Mutating a minibinder against an acyl-CoA thioester hydrolase

The surface this binder covers is made of a strand and a neighbouring helix on an acyl-CoA thioester hydrolase from Pseudomonadota. It is largely hydrophobic, with aromatic and aliphatic side chains, small alanines, exposed backbone and a glutamate toward one end. The binder is a helical miniprotein of 86 residues. All structures and binding effects described here come from computation and may be mistaken.

Target sequence: MQDQVQPTDPAATAWDFQNPFTLTVAPEPADIDGLGHTNNAVYVRWCEAIGWAHSEALGLSLQDWQRLDRAVAIRRGEYDYLLPSAQGDALTLGTWITASDGKLTMERRFQLLRPRDGAVIMRGRWQLVCIEISSGRPRRLPPEFLQVYGPAMVAGGAP

Starting binder sequence: SKKLKITYKEFKKRVLKAAKDNGIDVERTERFIGIIARLHAGPDAGNEDYLVSELALINVMQFLAMLAPSEEAKENVAKLREEIAQ

This is the structural model for those sequences.
């Protein structure tokens, strides 16, 4: 069956990188601010959810992180809010693992598209660092993380 | 988004049974449903009587299809999606 992205889909041609993991999202009434637009905090929550959904799809769960006593923590999160979205918009959120030093750090990127008109609603980037959960201290990425996230990394991505 | 006539309780029951019957990892599926519920239902994610949205159905069933080990399993997932969407 098809993967998450197909080359002939207009939304697919607007993605910054190949092979995004995607979820379909839309704002709910509670997500809308007084100006009739999706609150920016909603996009951040969606990014957090798709990050976990992507890891689950790759075969690495929160329970695995807990068992290994390792997490990739957000050291820095950046979001560009490019266009507003509103109730009634159907959106596709995509994510990629775009970089890692193979030892301590990873980068995850996000892009939110509105397929109806091809608009880029938001872009996000997380600079991630591996930590030991029990201490909060930086610790080397375990082999289990490298084995799961390494093959999923998209090549040639640029900021 | 449009709500379907199925609660998360019944949805999870049917999806996890389909996963088991088709060789799809049940624990991963259950965790994925939880993530999708939080995404689409927000504060209502813990309320199993809350109705499933079309978006939640799409996202969960695409996950099952991705993990399906055979064309028969993919067909069974597609049939279940149609039954739930009615």
């Amino acid at each position: 069956m098809q993967d998450q992205v197909q080359p002939t889909d207009p939304a697919a041609t607007a993605w910054d990188f190949q092979n995004p993991f995607t979820l379909t999202v839309a704002p709910e009434p509670a997500d809308i601010d007084g100006l009739g637009h999706t609150n920016n905090a909603v996009y951040v929550r969606w990014c957090e959810a798709i990050g976990w959904a992507h890891s689950e799809a790759l075969g690495l769960s929160l329970q695995d992180w807990q068992r290994l006593d390792r997490a990739v923590a957000i050291r820095r999160g950046e979001y560009d809010y490019l266009l507003p979205s509103a109730q009634g918009d159907a959106l596709t959120l995509g994510t990629w693992i775009t970089a890692s030093d193979g030892k301590l750090t990873m980068e995850r990127r996000f892009q939110l598209l509105r397929p109806r008109d091809g608009a880029v609603i938001m872009r996000g980037r997380w600079q991630l660092v591996c930590i030991e959960i029990s201490s909060g201290r930086p610790r080397r990425l375990p082999p289990e993380f490298l084995q799961v996230y390494g093959p999923a990394m998209v090549a040639g991505g640029a900021p | 988004s449009k709500k379907l006539k199925i609660t998360y309780k019944e949805f999870k029951k049917r999806v996890l049974k389909a996963a088991k019957d088709n060789g799809i990892d049940v624990e991963r599926t259950e965790r994925f449903i939880g993530i999708i519920a939080r995404l689409h239902a927000g504060p209502d994610a813990g309320n199993e009587d809350y109705l499933v949205s079309e978006l939640a159905l799409i996202n969960v069933m695409q996950f099952l299809a991705m993990l399906a080990p055979s064309e028969e399993a993919k067909e069974n997932v597609a049939k279940l999606r149609e039954e739930i969407a009615q």

In the starting model, the binder's second helix lies mostly against the target helix, which runs through Trp46, Ala49, Trp52, Ala53, Glu56 and Ala57. The binder's third helix meets the target strand around Leu23, Thr24 and Val25, and also reaches Ala57. Each mutant is compared with the parent sequence, meaning the best design up to that point. Mutations always refer to the binder.

1. F32W is predicted to weaken binding sharply. In the parent sequence, Phe32 on the second helix rests against the target's Phe21, Ala53 and Glu56, spanning strand and helix. With tryptophan there, no reliable complex emerges. The larger ring may not fit the space, although there is no trustworthy structure to confirm it.

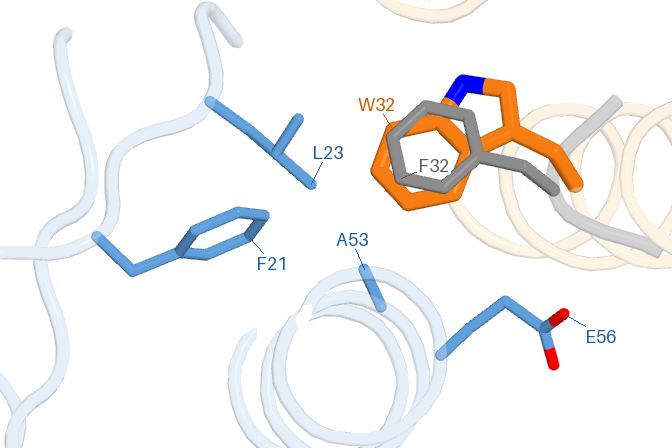
F32W beside target residues Phe21, Leu23, Ala53 and Glu56, with the old side chain in gray, the new one in orange and the target's residues in blue. Throughout, dashed lines are the polar contacts of just the one model drawn; some don't hold up in repeat predictions, and the text doesn't count them.

2. With K74M, predicted binding weakens. Position 74 is on the fourth helix, and neither lysine nor methionine makes a lasting contact with the target. Elsewhere, the binder's Met66 picks up the target's Phe21. The contacts do not explain the loss.

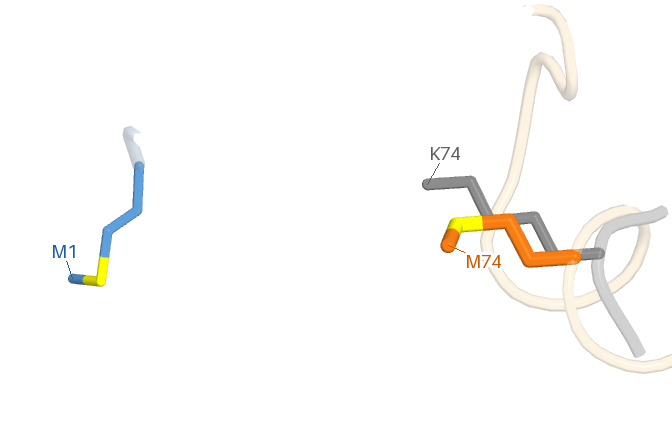
K74M, shown with the target's Met1.

3. I35V brings a large drop in predicted binding. Ile35, on the second helix, sits against the target's Trp52 and Ala53. Valine is just one carbon shorter, yet the binder settles in a different pose, with Val35 against the target's Ile131 and Gly136. Isoleucine's extra reach may be needed to hold the original site.

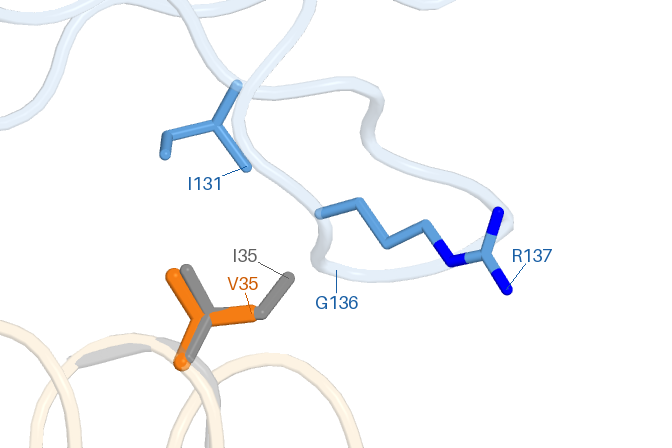
I35V near the target's Ile131, Gly136 and Arg137, with the old binder laid onto the new pose.

4. I35M is also predicted to weaken binding greatly. Again the binder changes pose, and position 35 trades the target's Trp52 and Ala53 for Ile131 and Gly136. Methionine is longer than isoleucine, unbranched and more flexible. Taken with the valine result, this suggests that the site selects for a particular shape as well as for hydrophobicity.

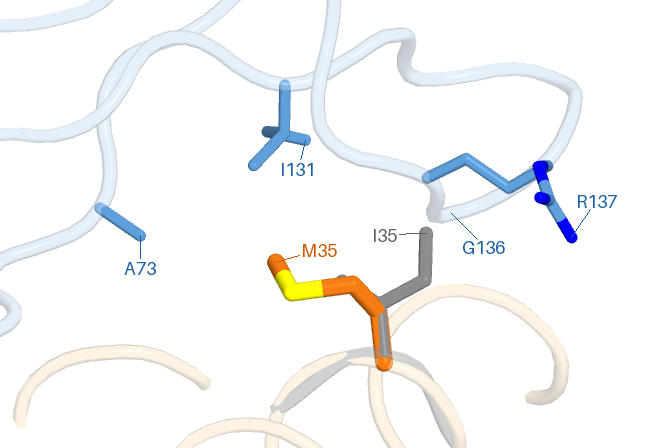
I35M near the target's Ala73, Ile131, Gly136 and Arg137, with the old binder laid onto the new pose.

5. The double mutant R28K+M66Y is predicted to weaken binding. Arg28, on the second helix, donates hydrogen bonds to the backbone of the target's Glu56 and Ala57, whereas lysine only grazes those residues and Gly59. On the third helix, tyrosine loses Met66's contact with the target's Ala57. Binder residues Phe32, Leu39 and Leu55 also let go of the target's Glu56, Val25 and Thr24, respectively. Either mutation could be behind this loosening.

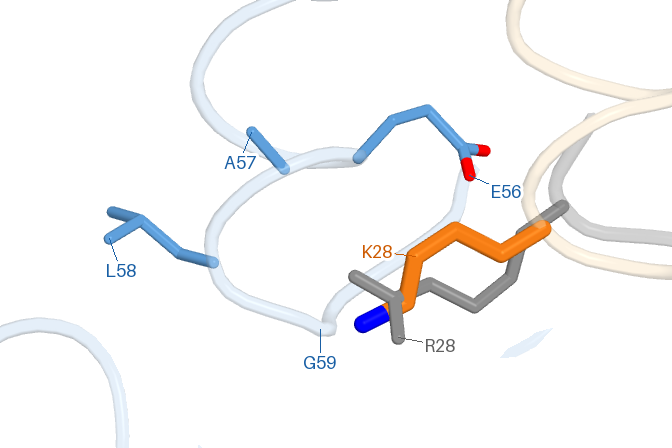
R28K with target residues Glu56, Ala57, Leu58 and Gly59.

6. For R28N+L39N, the model predicts much weaker binding and cannot place the binder reliably. Leu39, on the second helix, normally nestles among the target's Val25, Trp46 and Ala49, a greasy setting that should suit an amide poorly. Asparagine at 28 is probably too short to reach the backbone that arginine binds. Their separate effects are unknown.

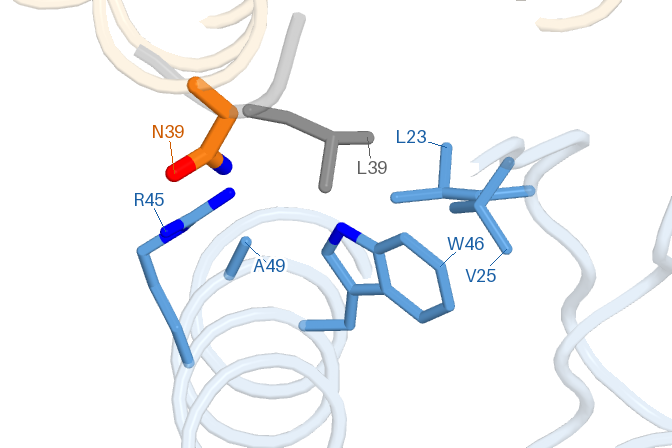
L39N with target residues Leu23, Val25, Arg45, Trp46 and Ala49.

7. F32Q+N59H is predicted to weaken binding severely, leaving no dependable pose. Glutamine replaces the ring that meets the target's Phe21 and Ala53 with a polar chain. Histidine displaces Asn59, a third-helix residue that lies against the target's Leu23 and Thr24 and hydrogen bonds to the Thr24 backbone. Both of the binder's contacting helices are disturbed at once, so neither mutation can be singled out.

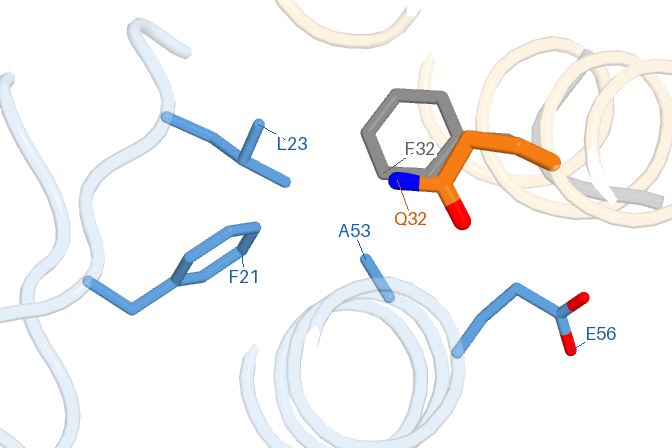
F32Q with target residues Phe21, Leu23, Ala53 and Glu56.

8. Predicted binding falls steeply with R28K+F32Y. Both substitutions look conservative, but no convincing complex forms. Lysine keeps the charge of Arg28 without its broad hydrogen-bonding group, and tyrosine adds a hydroxyl to the ring beside the target's Phe21 and Ala53. Since the earlier mutant containing R28K still docked, suspicion falls on the tyrosine, though it is not tested alone.

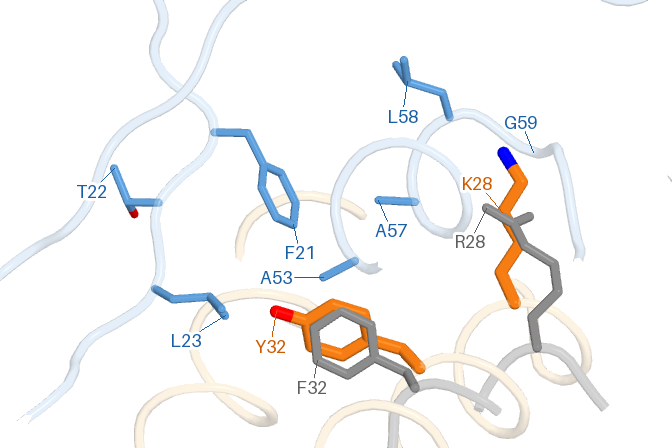
R28K+F32Y with target residues Phe21, Thr22, Leu23, Ala53, Ala57, Leu58 and Gly59.

9. E71L is predicted to weaken binding by a wide margin. This fourth-helix position has no persistent target contact as either glutamate or leucine. Even so, the binder's Phe32 loses the target's Glu56, and its Leu39 loses Val25. The effect appears indirect, and the contacts do not reveal how it arises.

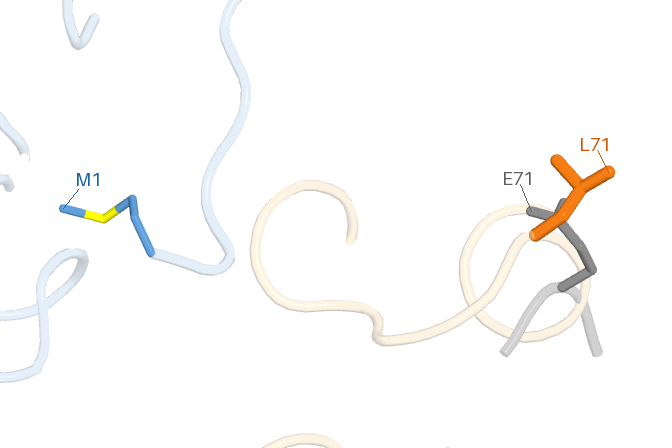
E71L, shown with the target's Met1.

10. Combining F32V+N59R gives far weaker predicted binding, with no credible pose. Valine is probably too small to bridge the target's Phe21 and Ala53 as phenylalanine does. Arginine puts a long, charged chain where the compact Asn59 hydrogen bonds to the backbone of the target's Thr24. Either could be enough to upset the interface.

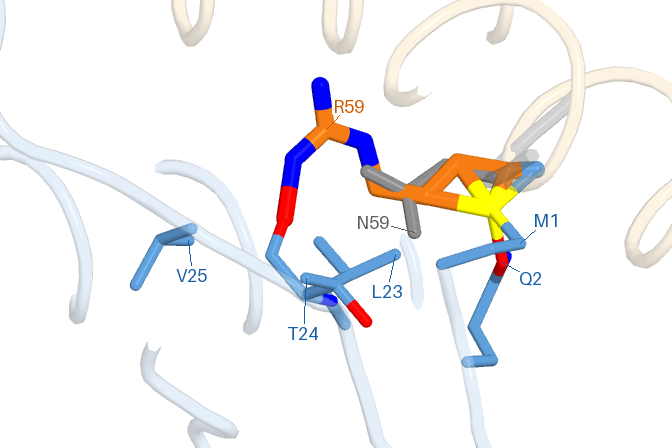
N59R with target residues Met1, Gln2, Leu23, Thr24 and Val25.

11. R31F+F32H is predicted to weaken binding substantially. Arg31, on the second helix, lies against the target's Glu56 and Ser61 and forms a salt bridge with Glu56. Phenylalanine instead touches Trp52, Glu56 and Leu62, but cannot pair with a charge. His32 keeps only the target's Ala53, losing Phe21 and Glu56. The binder's Arg28 takes over the salt bridge and its Phe63 reaches Glu56, but these gains apparently do not compensate.

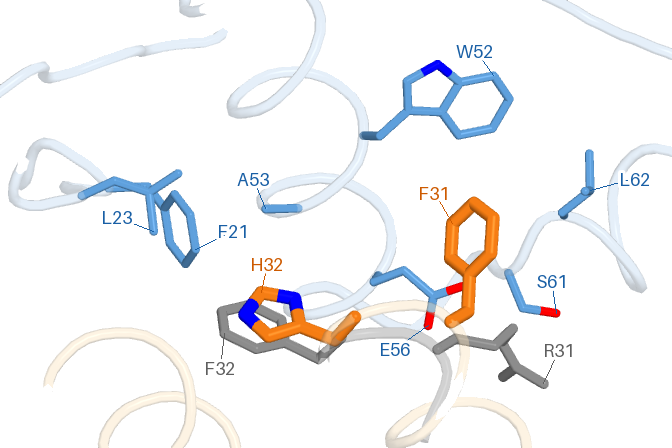
R31F+F32H with target residues Phe21, Leu23, Trp52, Ala53, Glu56, Ser61 and Leu62.

12. On its own, F32L causes a major loss of predicted binding. Leucine keeps the position hydrophobic, yet the binder no longer has a well-defined placement. With tryptophan faring similarly, the likely inference is that the space by the target's Phe21, Ala53 and Glu56 suits a flat ring of phenylalanine's size.

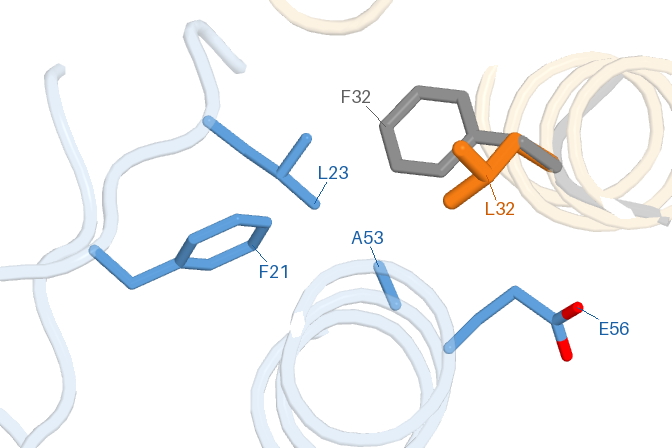
F32L with target residues Phe21, Leu23, Ala53 and Glu56.

13. R28A is predicted to weaken binding drastically. Alanine's methyl group cannot make arginine's hydrogen bonds to the backbone of the target's Glu56 and Ala57. The binder adopts another pose, in which Ala28 merely brushes the target's Ile133 and Ser134. This single mutation suggests that Arg28 helps locate the parent sequence at the end of the target helix.

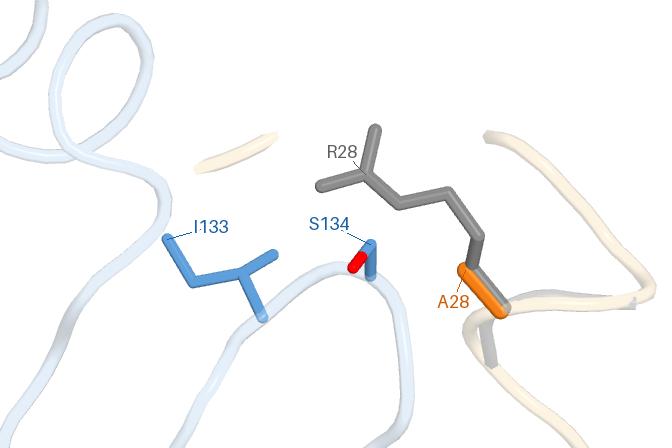
R28A near the target's Ile133 and Ser134, with the old binder laid onto the new pose.

14. Binding is predicted to be much weaker for R31Y+F63Y. Tyr31 leans on the target's Glu56 and Leu62, giving up Ser61 and the salt bridge, which again passes to the binder's Arg28. On the third helix, Tyr63 keeps Phe63's contact with the target's Ala57 and adds Glu56. Both mutants with a ring at 31 fare poorly, hinting that its charge matters, but each carries a second mutation.

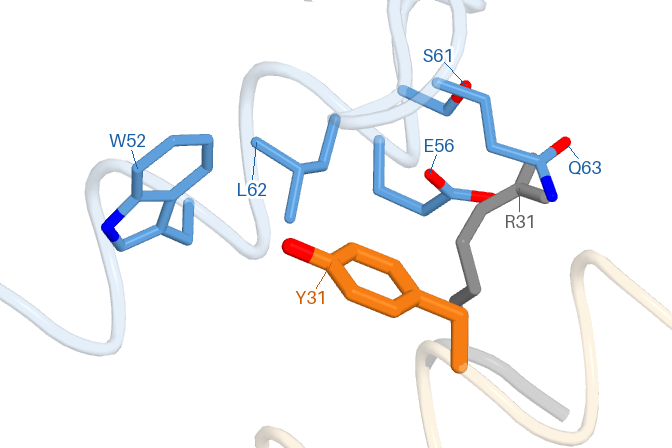
R31Y with target residues Trp52, Glu56, Ser61, Leu62 and Gln63.

15. L67Q is predicted to strengthen binding greatly. Leu67, on the third helix, hardly reaches the target's Ala57, whereas glutamine hydrogen bonds to its backbone. The binder's Gln62 also gains hydrogen bonds to the side chain and backbone of the target's Thr22, and Met66 settles against the target's Phe21. Arg28 loses its backbone bonds to Glu56 and Ala57, so those seem dispensable in this setting. Exposed backbone offers an amide a partnership that leucine cannot use, which plausibly secures the third helix. This mutant becomes the parent sequence.

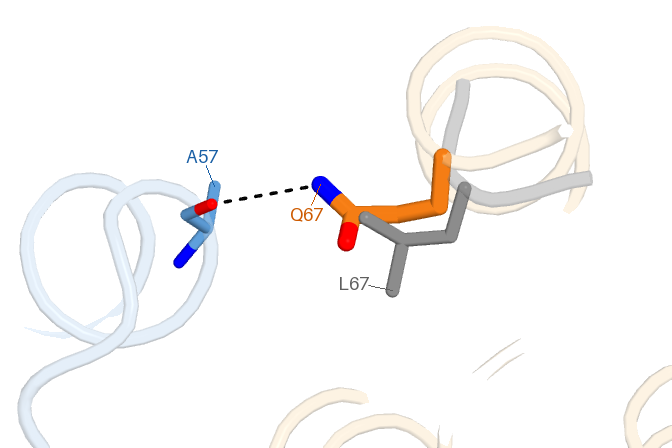
L67Q with the target's Ala57.

16. Added to the new parent sequence, Y8H+A18L is predicted to weaken binding heavily. Both positions lie on the first helix, and neither has a stable target contact before or after. The pose nevertheless shifts. Altered packing within the binder is one possibility, but the interface contacts supply no explanation.

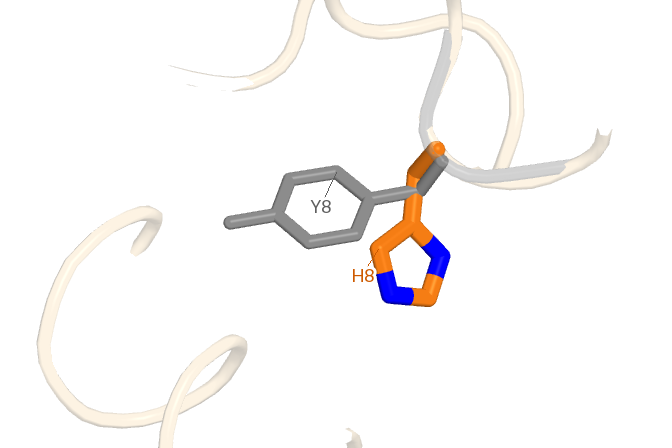
Y8H, with the old binder laid onto the new pose and no target residue close enough to draw.

17. I58S weakens predicted binding. Ile58, on the third helix, only skims the target's Thr24. Serine makes a hydrogen bond to the target's Glu48, but the pose shifts and the neighbouring binder residue Asn59 loses its packing against Thr24. The new bond may therefore come at the cost of a good fit along the strand.

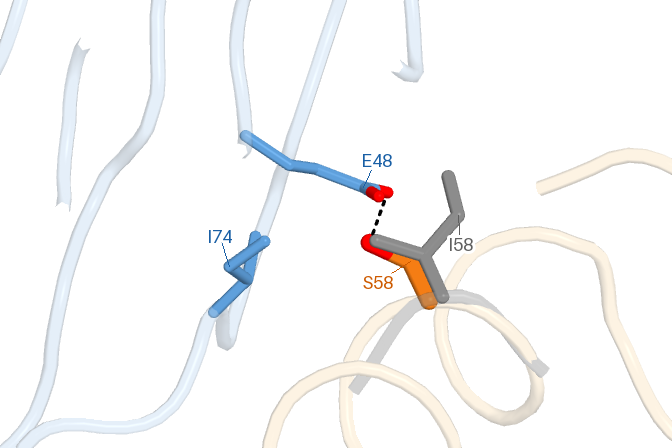
I58S with the target's Glu48 and Ile74, with the old binder laid onto the new pose.

18. Y50R+M66Q is predicted to strengthen binding. Position 50 lies in a binder loop and has no consistent target contact as tyrosine or arginine. Gln66 only lightly touches the target's Phe21, where Met66 rested more firmly, and the binder's Phe32 loses Glu56. These contacts do not account for the gain. Both mutations make the binder more polar, but neither is tested alone, and they are carried forward together.

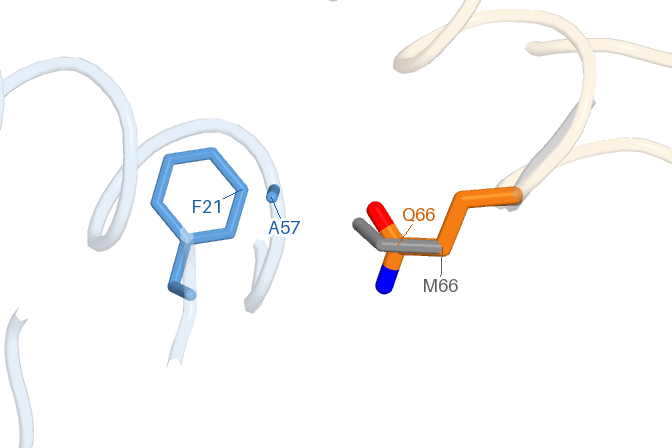
M66Q with the target's Phe21 and Ala57.

The best design overall is L67Q+Y50R+M66Q. It is predicted to bind far more strongly than the starting sequence, and its interface is modelled with confidence. In that model, the binder's Arg28 again hydrogen bonds to the backbone of the target's Glu56, while Gln62 and Gln67 keep their new bonds.

Final binder sequence: SKKLKITYKEFKKRVLKAAKDNGIDVERTERFIGIIARLHAGPDAGNEDRLVSELALINVMQFLAQQAPSEEAKENVAKLREEIAQ

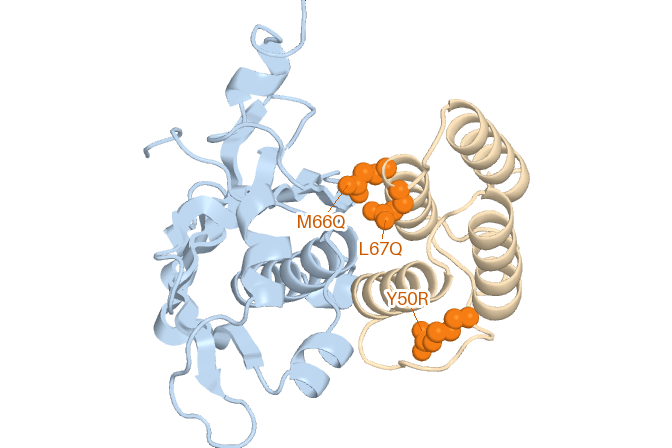
The whole final complex, with the target in pale blue, the binder in pale orange and the side chains that differ from the start as orange spheres.

For this target, the predictions favor a closely fitted hydrophobic centre on the binder's second helix. That means phenylalanine at 32 against the target's Phe21 and Ala53, and isoleucine at 35 against Trp52 and Ala53. Binder Leu39 completes the patch at the target's Val25, Trp46 and Ala49, though it is changed only in a double mutant. Binder residues Ile36 on the target's Leu23 and Leu55 on Thr24 through Ala26 are never varied, and Phe63 stays on Ala57.

Around that centre, the predictions favor polar side chains that can reach the target's backbone and its Glu56. Arginine at 28 serves the end of the target helix, and arginine at 31 supplies the salt bridge. Asparagine at 59 and glutamine at 62 follow the target strand at Thr24 and Thr22. Glutamine at 67, bonded to the backbone of the target's Ala57, gives the clearest predicted gain, while Arg50 and Gln66 are supported only as a pair.

The predictions argue against resizing binder positions 32 or 35, even with similar hydrophobic residues, and against shortening Arg28 or trading Ile58 for serine. Rings at 31 and replacements for Asn59 also look unpromising, on the less direct evidence of double mutants. Positions without target contacts call for care too, since hydrophobic replacements for the binder's Glu71 and Lys74 each lower predicted binding.